The target was a DNA-binding XRE family transcriptional regulator from Eubacteriales.

Target sequence: MNSNQWESVMSHKLKQDVSIGGNLKRLRLKAGYTQEEVAAKLQTMGLAVSREMLSQMEQGKYSIRISVLAALRTLYKTNFEDFFAGL

Starting nanobody, numbered sequentially along the chain: QVQLQESGGGLVAAGGSLRLSCAASGNTSIILITGWYRQAPGKERELVASIFSFGLAFYADSVKGRFTISRDNAKNTVYLAMASLKPEDTAVYYCAAALELVGGRIGSDPSDYDYWGQGTQVTVSS

All structures and binding effects here were computed rather than measured, and they may be mistaken.

The first candidate, Gly103Trp/Gly104Ala in the nanobody's CDR3 loop, underperformed the starting design in silico. Both glycines had made backbone hydrogen bonds, Gly103 to the target's Ser19 and Ser63, and Gly104 to its Ile20. Trp103 leaned on target Lys61 but gave up the Ser19 bond. Ala104 kept its bond, added another to target Tyr62, and touched Gly60 and Ile64. The extra contacts did not pay off, and the starting design remained the incumbent, the base for further mutations.

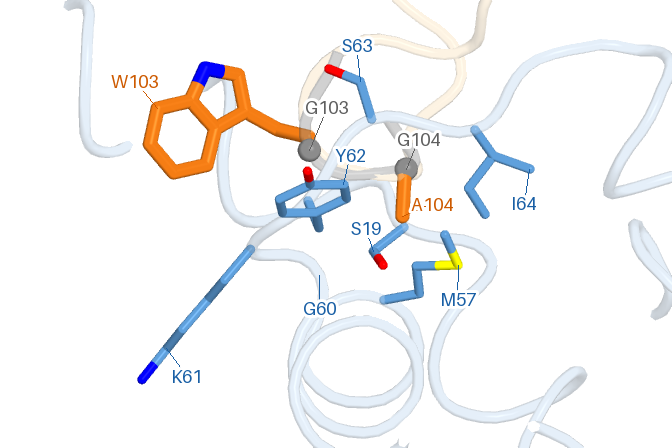
Gly103Trp/Gly104Ala near target Ser19, Lys61, Tyr62 and Ser63, with old side chains in gray, new ones in orange and target residues in blue. Throughout, dashed lines are the polar contacts of just the one model drawn; a bond that most other predictions lack is treated as absent in the text.

Predicted affinity was lower for Phe54Glu/Ile106Val. In CDR2, Phe54 had rested on a hydrophobic patch formed by the target's Leu69, Phe80 and Phe84. Glutamate held on to only Phe80 there, while forming a salt bridge with target Arg73. In CDR3, the shorter Val106 kept target Phe84 but lost Leu87, and the nanobody shifted. A salt bridge may have been poor compensation for the lost hydrophobic packing.

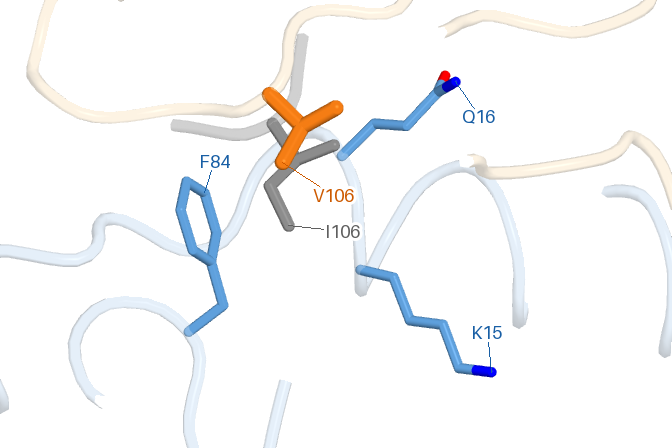
Ile106Val near target Lys15, Gln16 and Phe84, with the old binder laid onto the new pose.

Phe52Gln/Ser108Tyr was expected to hurt badly. Phe52 in CDR2 had lain against target Phe84, while Ser108 in CDR3 had no stable partner. The candidate could not be placed reliably on the target. A polar amide beside an aromatic patch is a plausible cause, but so is the added bulk of tyrosine.

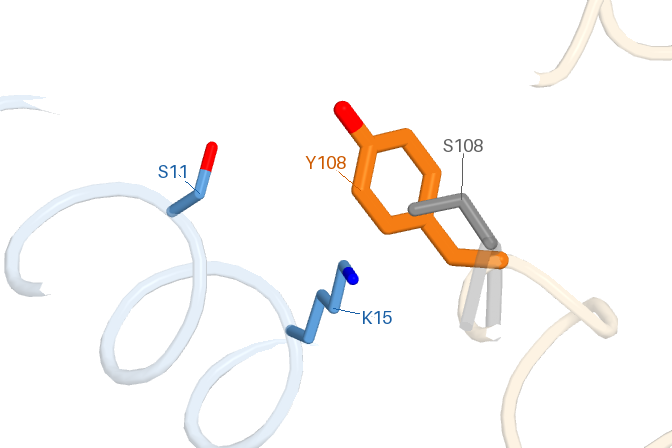
Ser108Tyr near target Ser11 and Lys15, overlaid on the earlier design's pose.

For Phe52Pro/Ile106Phe, the predicted effect was strongly negative. Both original residues had touched target Phe84, with Ile106 also reaching Leu87, and no convincing binding mode emerged after the swap. Proline may have distorted CDR2, or the new ring may have crowded CDR3.

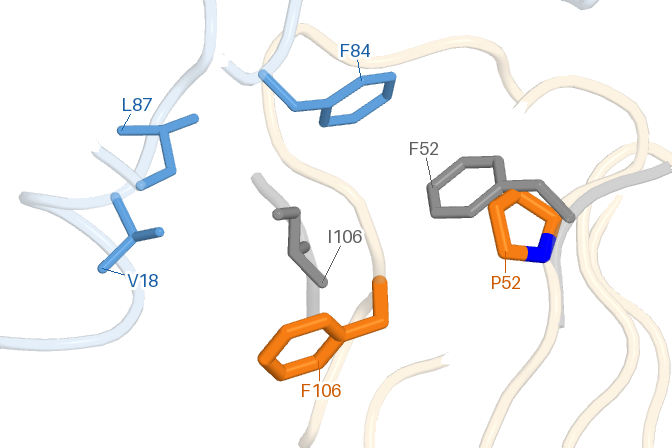
Phe52Pro/Ile106Phe near target Val18, Phe84 and Leu87, overlaid on the earlier design's pose.

Ile106Val alone left predicted affinity essentially unchanged, and the incumbent stayed. Valine again kept target Phe84 and lost Leu87 as the nanobody moved. Since this trimming was tolerated, Phe54Glu was probably the costly half of the earlier pair.

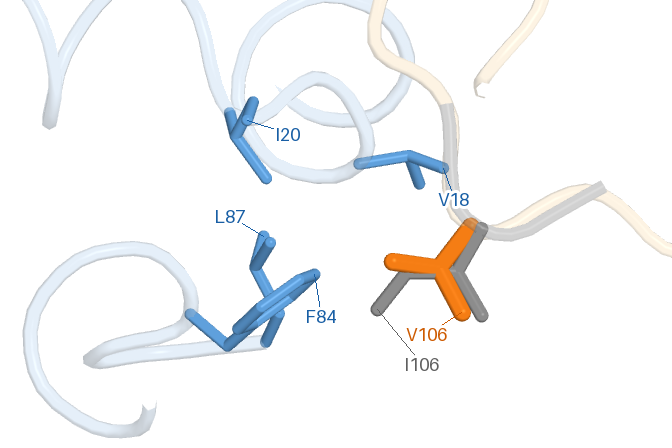
Ile106Val beside target Val18, Ile20, Phe84 and Leu87.

Glu100Asn, in CDR3, performed about as well as the incumbent in silico and was not kept. Glutamate had touched the target's Ser63 and Arg65, pairing its charge with the arginine. Neutral asparagine retained only Ser63, and the binder's Ile106 slipped off target Leu87. The salt bridge apparently added little, as is common when water competes for the charges.

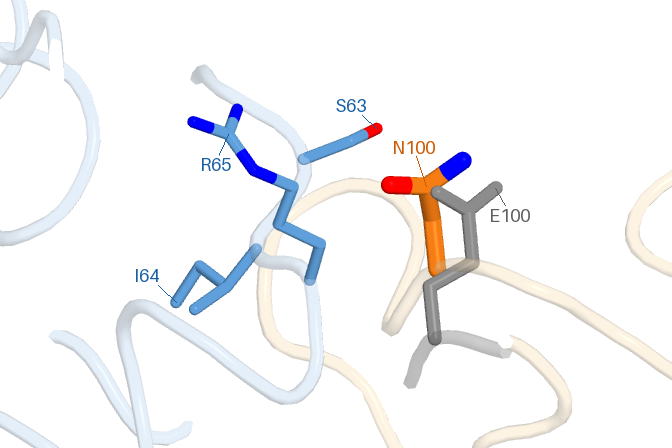
Glu100Asn beside target Ser63, Ile64 and Arg65.

With Gly104Arg, predicted affinity was far lower. Glycine had bonded backbone to backbone with target Ile20, whereas the arginine version had no trustworthy placement. Such a close approach of main chains may leave little room for a long, charged side chain.

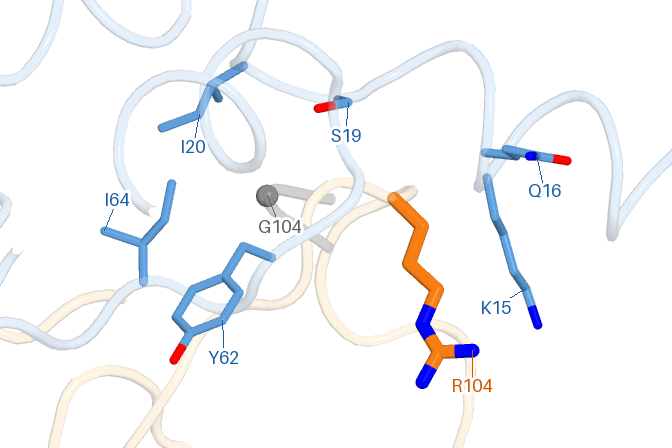
Gly104Arg near target Ser19, Ile20, Tyr62 and Ile64, overlaid on the earlier design's pose.

The CDR3 pair Leu99Gln/Leu101Val underperformed by a wide margin in silico. Leu99 had only grazed the target's Arg65 and Ile66, but Leu101 had nestled against its Ile20 and Phe84 while making a backbone hydrogen bond with Ile64. The new complex was too uncertain to read. Valine's shorter reach is a reasonable suspect, although neither mutation was tried alone.

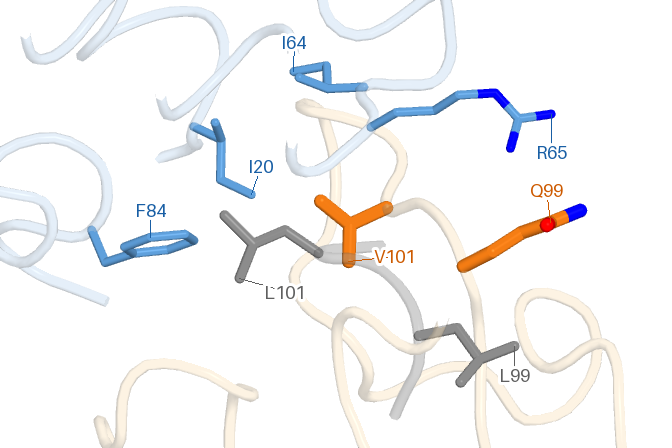
Leu99Gln/Leu101Val with target Ile20, Ile64, Arg65 and Phe84.

Gly104Tyr had a negative predicted effect. Tyrosine settled against target Ser19, but the backbone bond to Ile20 disappeared, as did the contact between the binder's Arg105 and Ser19. The ring seems to have been accommodated at the expense of the loop's close fit.

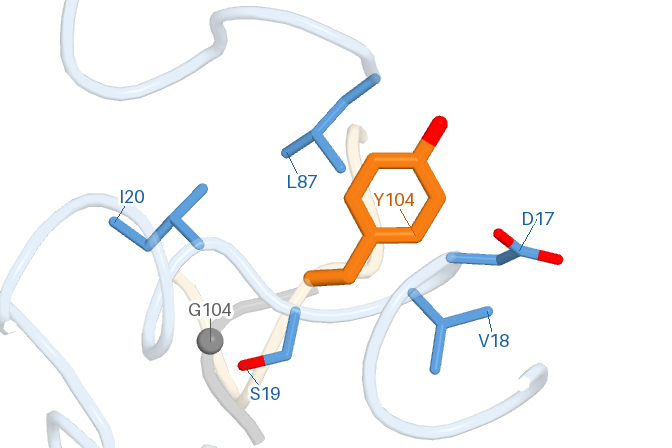
Gly104Tyr near target Asp17, Val18, Ser19 and Ile20, with the old binder laid onto the new pose.

Ile30Ser/Phe52Leu outperformed the incumbent in silico and replaced it. Position 30 in CDR1 only brushed target Ile66 before and after, and Leu52 preserved the contact with target Phe84. Elsewhere, the binder's Leu32 gained target Arg65 and its Phe58 gained Leu87, while its Leu101 lost Ile20 and its Ile106 lost Leu87. A smaller hydrophobic residue at 52 may have let the loops resettle, but these trades do not clearly explain the gain or show which mutation caused it.

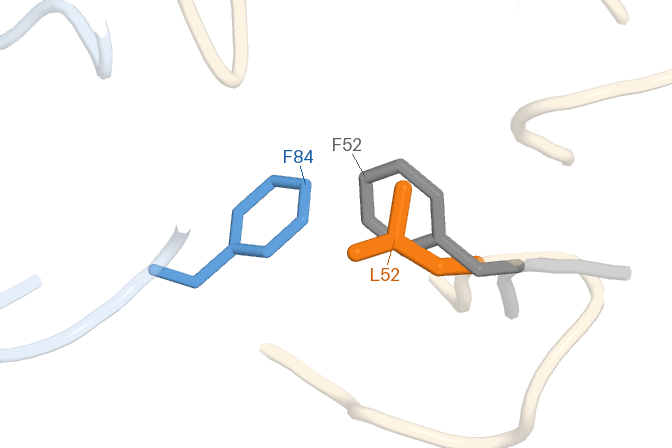
Phe52Leu beside target Phe84.

On this new background, Gly104Val was expected to hurt severely. Valine touched target Gly60, but the backbone bond to Ile20 broke and the nanobody changed position. Its Leu101 and Ile106 recovered their lost contacts, while its Leu32 left target Arg65 and its Arg105 left Ser19. Valine branches right beside the backbone, which probably suited this tight spot poorly.

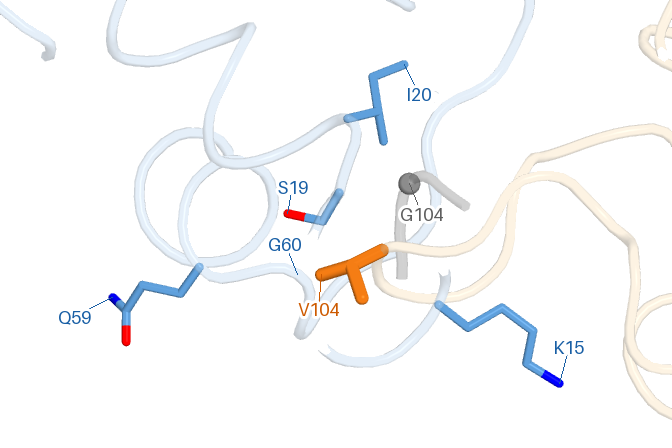
Gly104Val near target Ser19, Ile20 and Gly60, with the old binder laid onto the new pose.

Phe54Leu/Arg105Asn gave much lower predicted affinity. In the incumbent, Phe54 lay against the target's Phe80 and Phe84, and Arg105 against its Ser19. With both side chains shortened, no dependable arrangement was found. Losing ring-to-ring packing could have mattered, though its share cannot be separated from the arginine's.

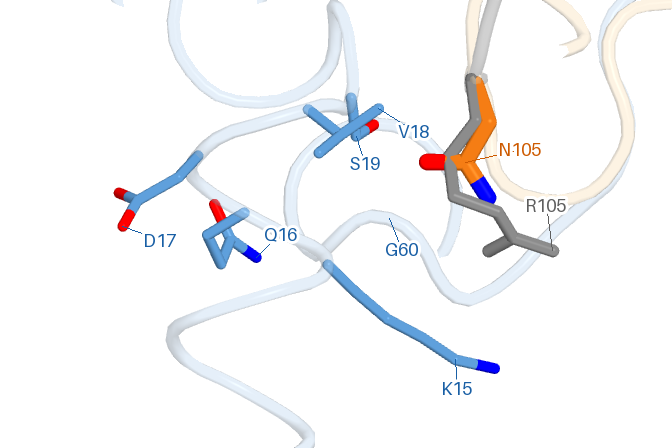
Arg105Asn with target Gln16, Asp17, Val18 and Ser19.

The predicted effect of Gly104Gln was sharply negative. In a shifted complex, glutamine touched target Ser19 and lost the backbone bond to Ile20. Its neighbors Gly103 and Arg105 both let go of Ser19, and the binder's Leu32 left target Arg65. New packing by the binder's Leu101 on Ile20, and by its Val102 on Tyr62 and Ser63, did not compensate. Even a flexible side chain appeared to disturb the loop.

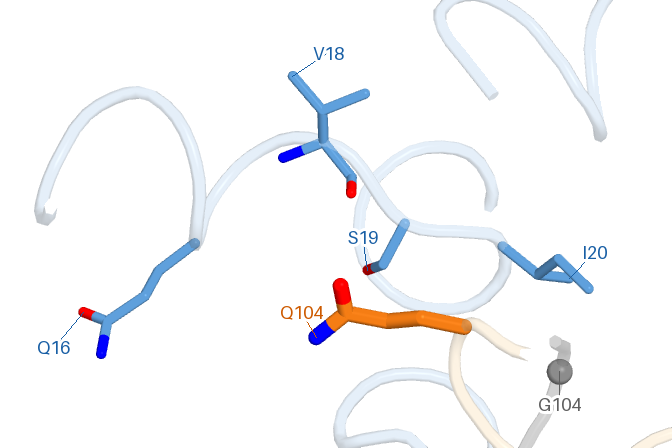
Gly104Gln near target Val18, Ser19 and Ile20, with the old binder laid onto the new pose.

Leu52Phe/Gly104Val underperformed heavily in silico. The incumbent's Leu52 had touched target Phe84 and its Gly104 had bonded to Ile20, but the candidate's position was too doubtful to assign contacts. Restoring the original phenylalanine did not rescue a valine that had already fared badly alone.

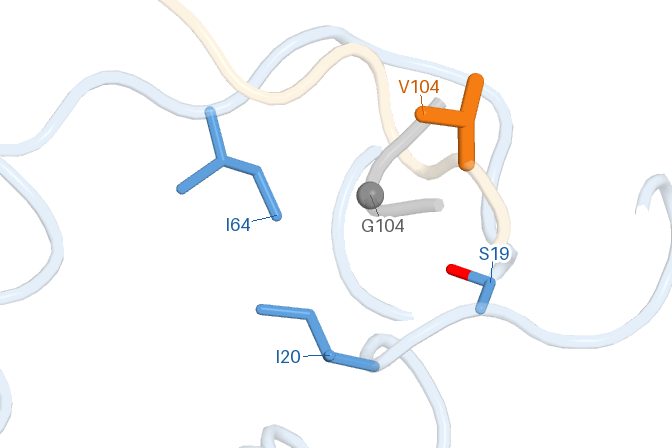
Gly104Val near target Ser19, Ile20 and Ile64, overlaid on the earlier design's pose.

Leu99Glu/Ile106Tyr was expected to hurt. Glu99 turned a glancing contact with target Arg65 into a salt bridge, and Tyr106 reached target Leu87 as well as Phe84. However, the binder's Phe58 lost Leu87 and its Arg105 lost Ser19. Tyrosine may merely have displaced an existing contact, and the glutamate may not have repaid the cost of shedding water.

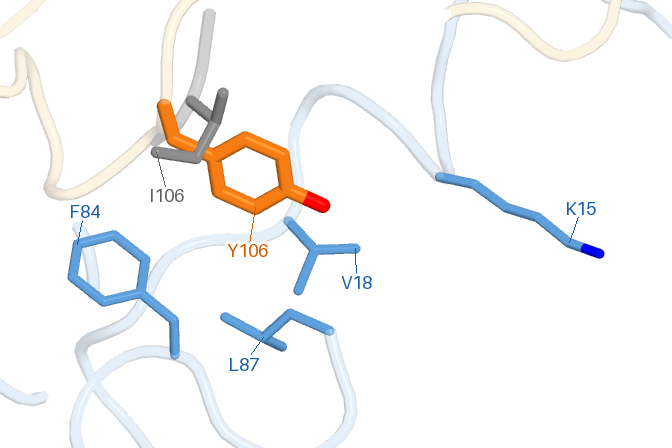
Ile106Tyr with target Lys15, Val18, Phe84 and Leu87.

Phe54Ile/Leu101His had a large negative predicted effect. Phe54 had covered the target's Phe80 and Phe84, while Leu101 had touched Phe84 and bonded to the backbone of target Ile64. Where the mutated nanobody would sit was unclear. Removing a ring from one side of Phe84 and bringing a polar histidine to another may have spoiled the hydrophobic cluster, though either mutation could have been responsible.

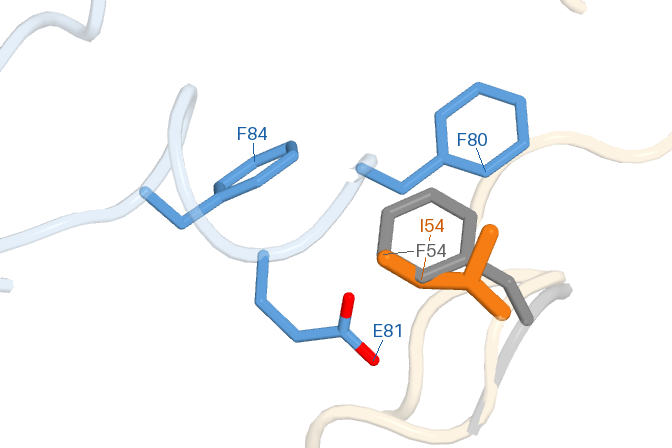
Phe54Ile near target Phe80, Glu81 and Phe84, overlaid on the earlier design's pose.

With Ser53Phe, predicted affinity was higher, and this candidate became the incumbent. The small, polar serine in CDR2 had hardly reached target Ile66, whereas phenylalanine pressed against both Ile66 and Phe80. The binder's Phe54 also picked up target Glu81, and its Leu101 regained Ile20. As a lone mutation, it could take the credit, most likely because the ring covered hydrophobic surface that serine had left unused.

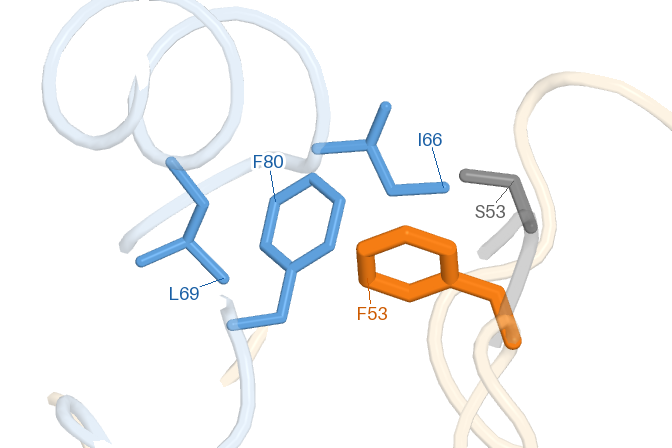
Ser53Phe beside target Ile66, Leu69 and Phe80.

Ile33Leu/Ile106Val had a positive predicted effect, and both mutations were kept. Position 33 in CDR1 had no lasting contact with the target as either residue, and Val106 touched target Phe84 just as isoleucine had. These contacts do not explain the gain. Ile106Val had been neutral alone, but on a different background, so neither mutation can be singled out.

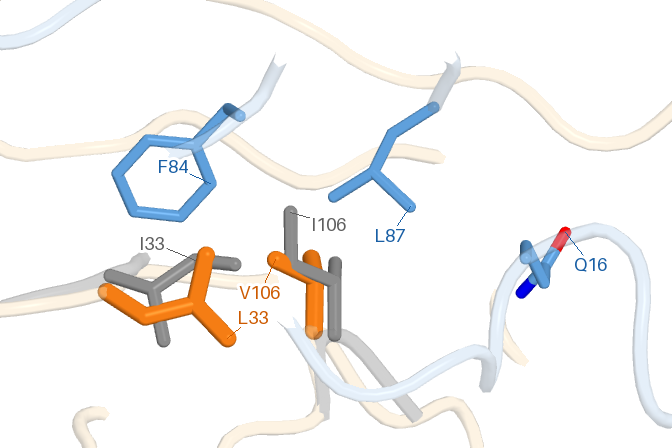
Ile33Leu/Ile106Val with target Gln16, Phe84 and Leu87.

That candidate was the best overall. Carrying Ile30Ser/Ile33Leu/Phe52Leu/Ser53Phe/Ile106Val, it far outperformed the starting design in silico, and its interface was predicted with confidence.

Final nanobody: QVQLQESGGGLVAAGGSLRLSCAASGNTSSILLTGWYRQAPGKERELVASILFFGLAFYADSVKGRFTISRDNAKNTVYLAMASLKPEDTAVYYCAAALELVGGRVGSDPSDYDYWGQGTQVTVSS

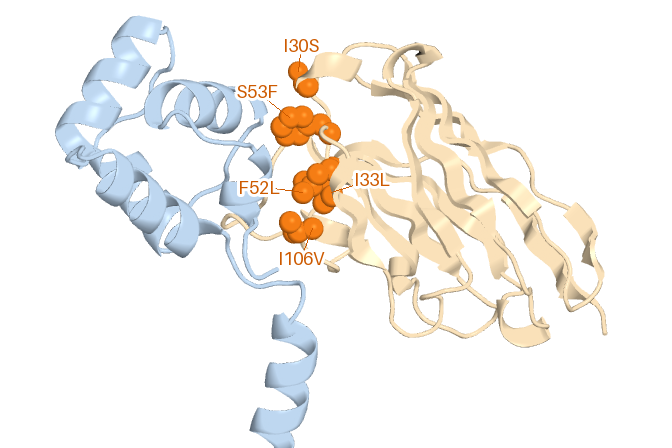
The final complex, with the target in pale blue, the nanobody in pale orange and the side chains that differ from the start as orange spheres.

Against this target, the predictions favored a hydrophobic cluster around its Phe84, supplied by the binder's Leu52, Phe54, Leu56, Leu101 and Val106. They also favored an aromatic ring at binder position 53, extending that cluster over the target's Ile66 and Phe80. Aliphatic side chains sufficed at 52 and 106. Candidates with glutamine or proline at 52, a ring at 106, or any replacement of Phe54 or Leu101 all fared worse, although each carried a second mutation.

In CDR3, the predictions favored preserving the backbone hydrogen bonds from the binder's Leu101, Gly103 and Gly104 to the target's Ile64, Ser19 and Ile20, respectively. The clearest thing to avoid was a side chain at 104, since every candidate without that glycine underperformed. Charge pairing appeared to offer little: the salt bridge from the binder's Glu100 to target Arg65 was dispensable, and neither candidate that added a salt bridge had higher predicted affinity.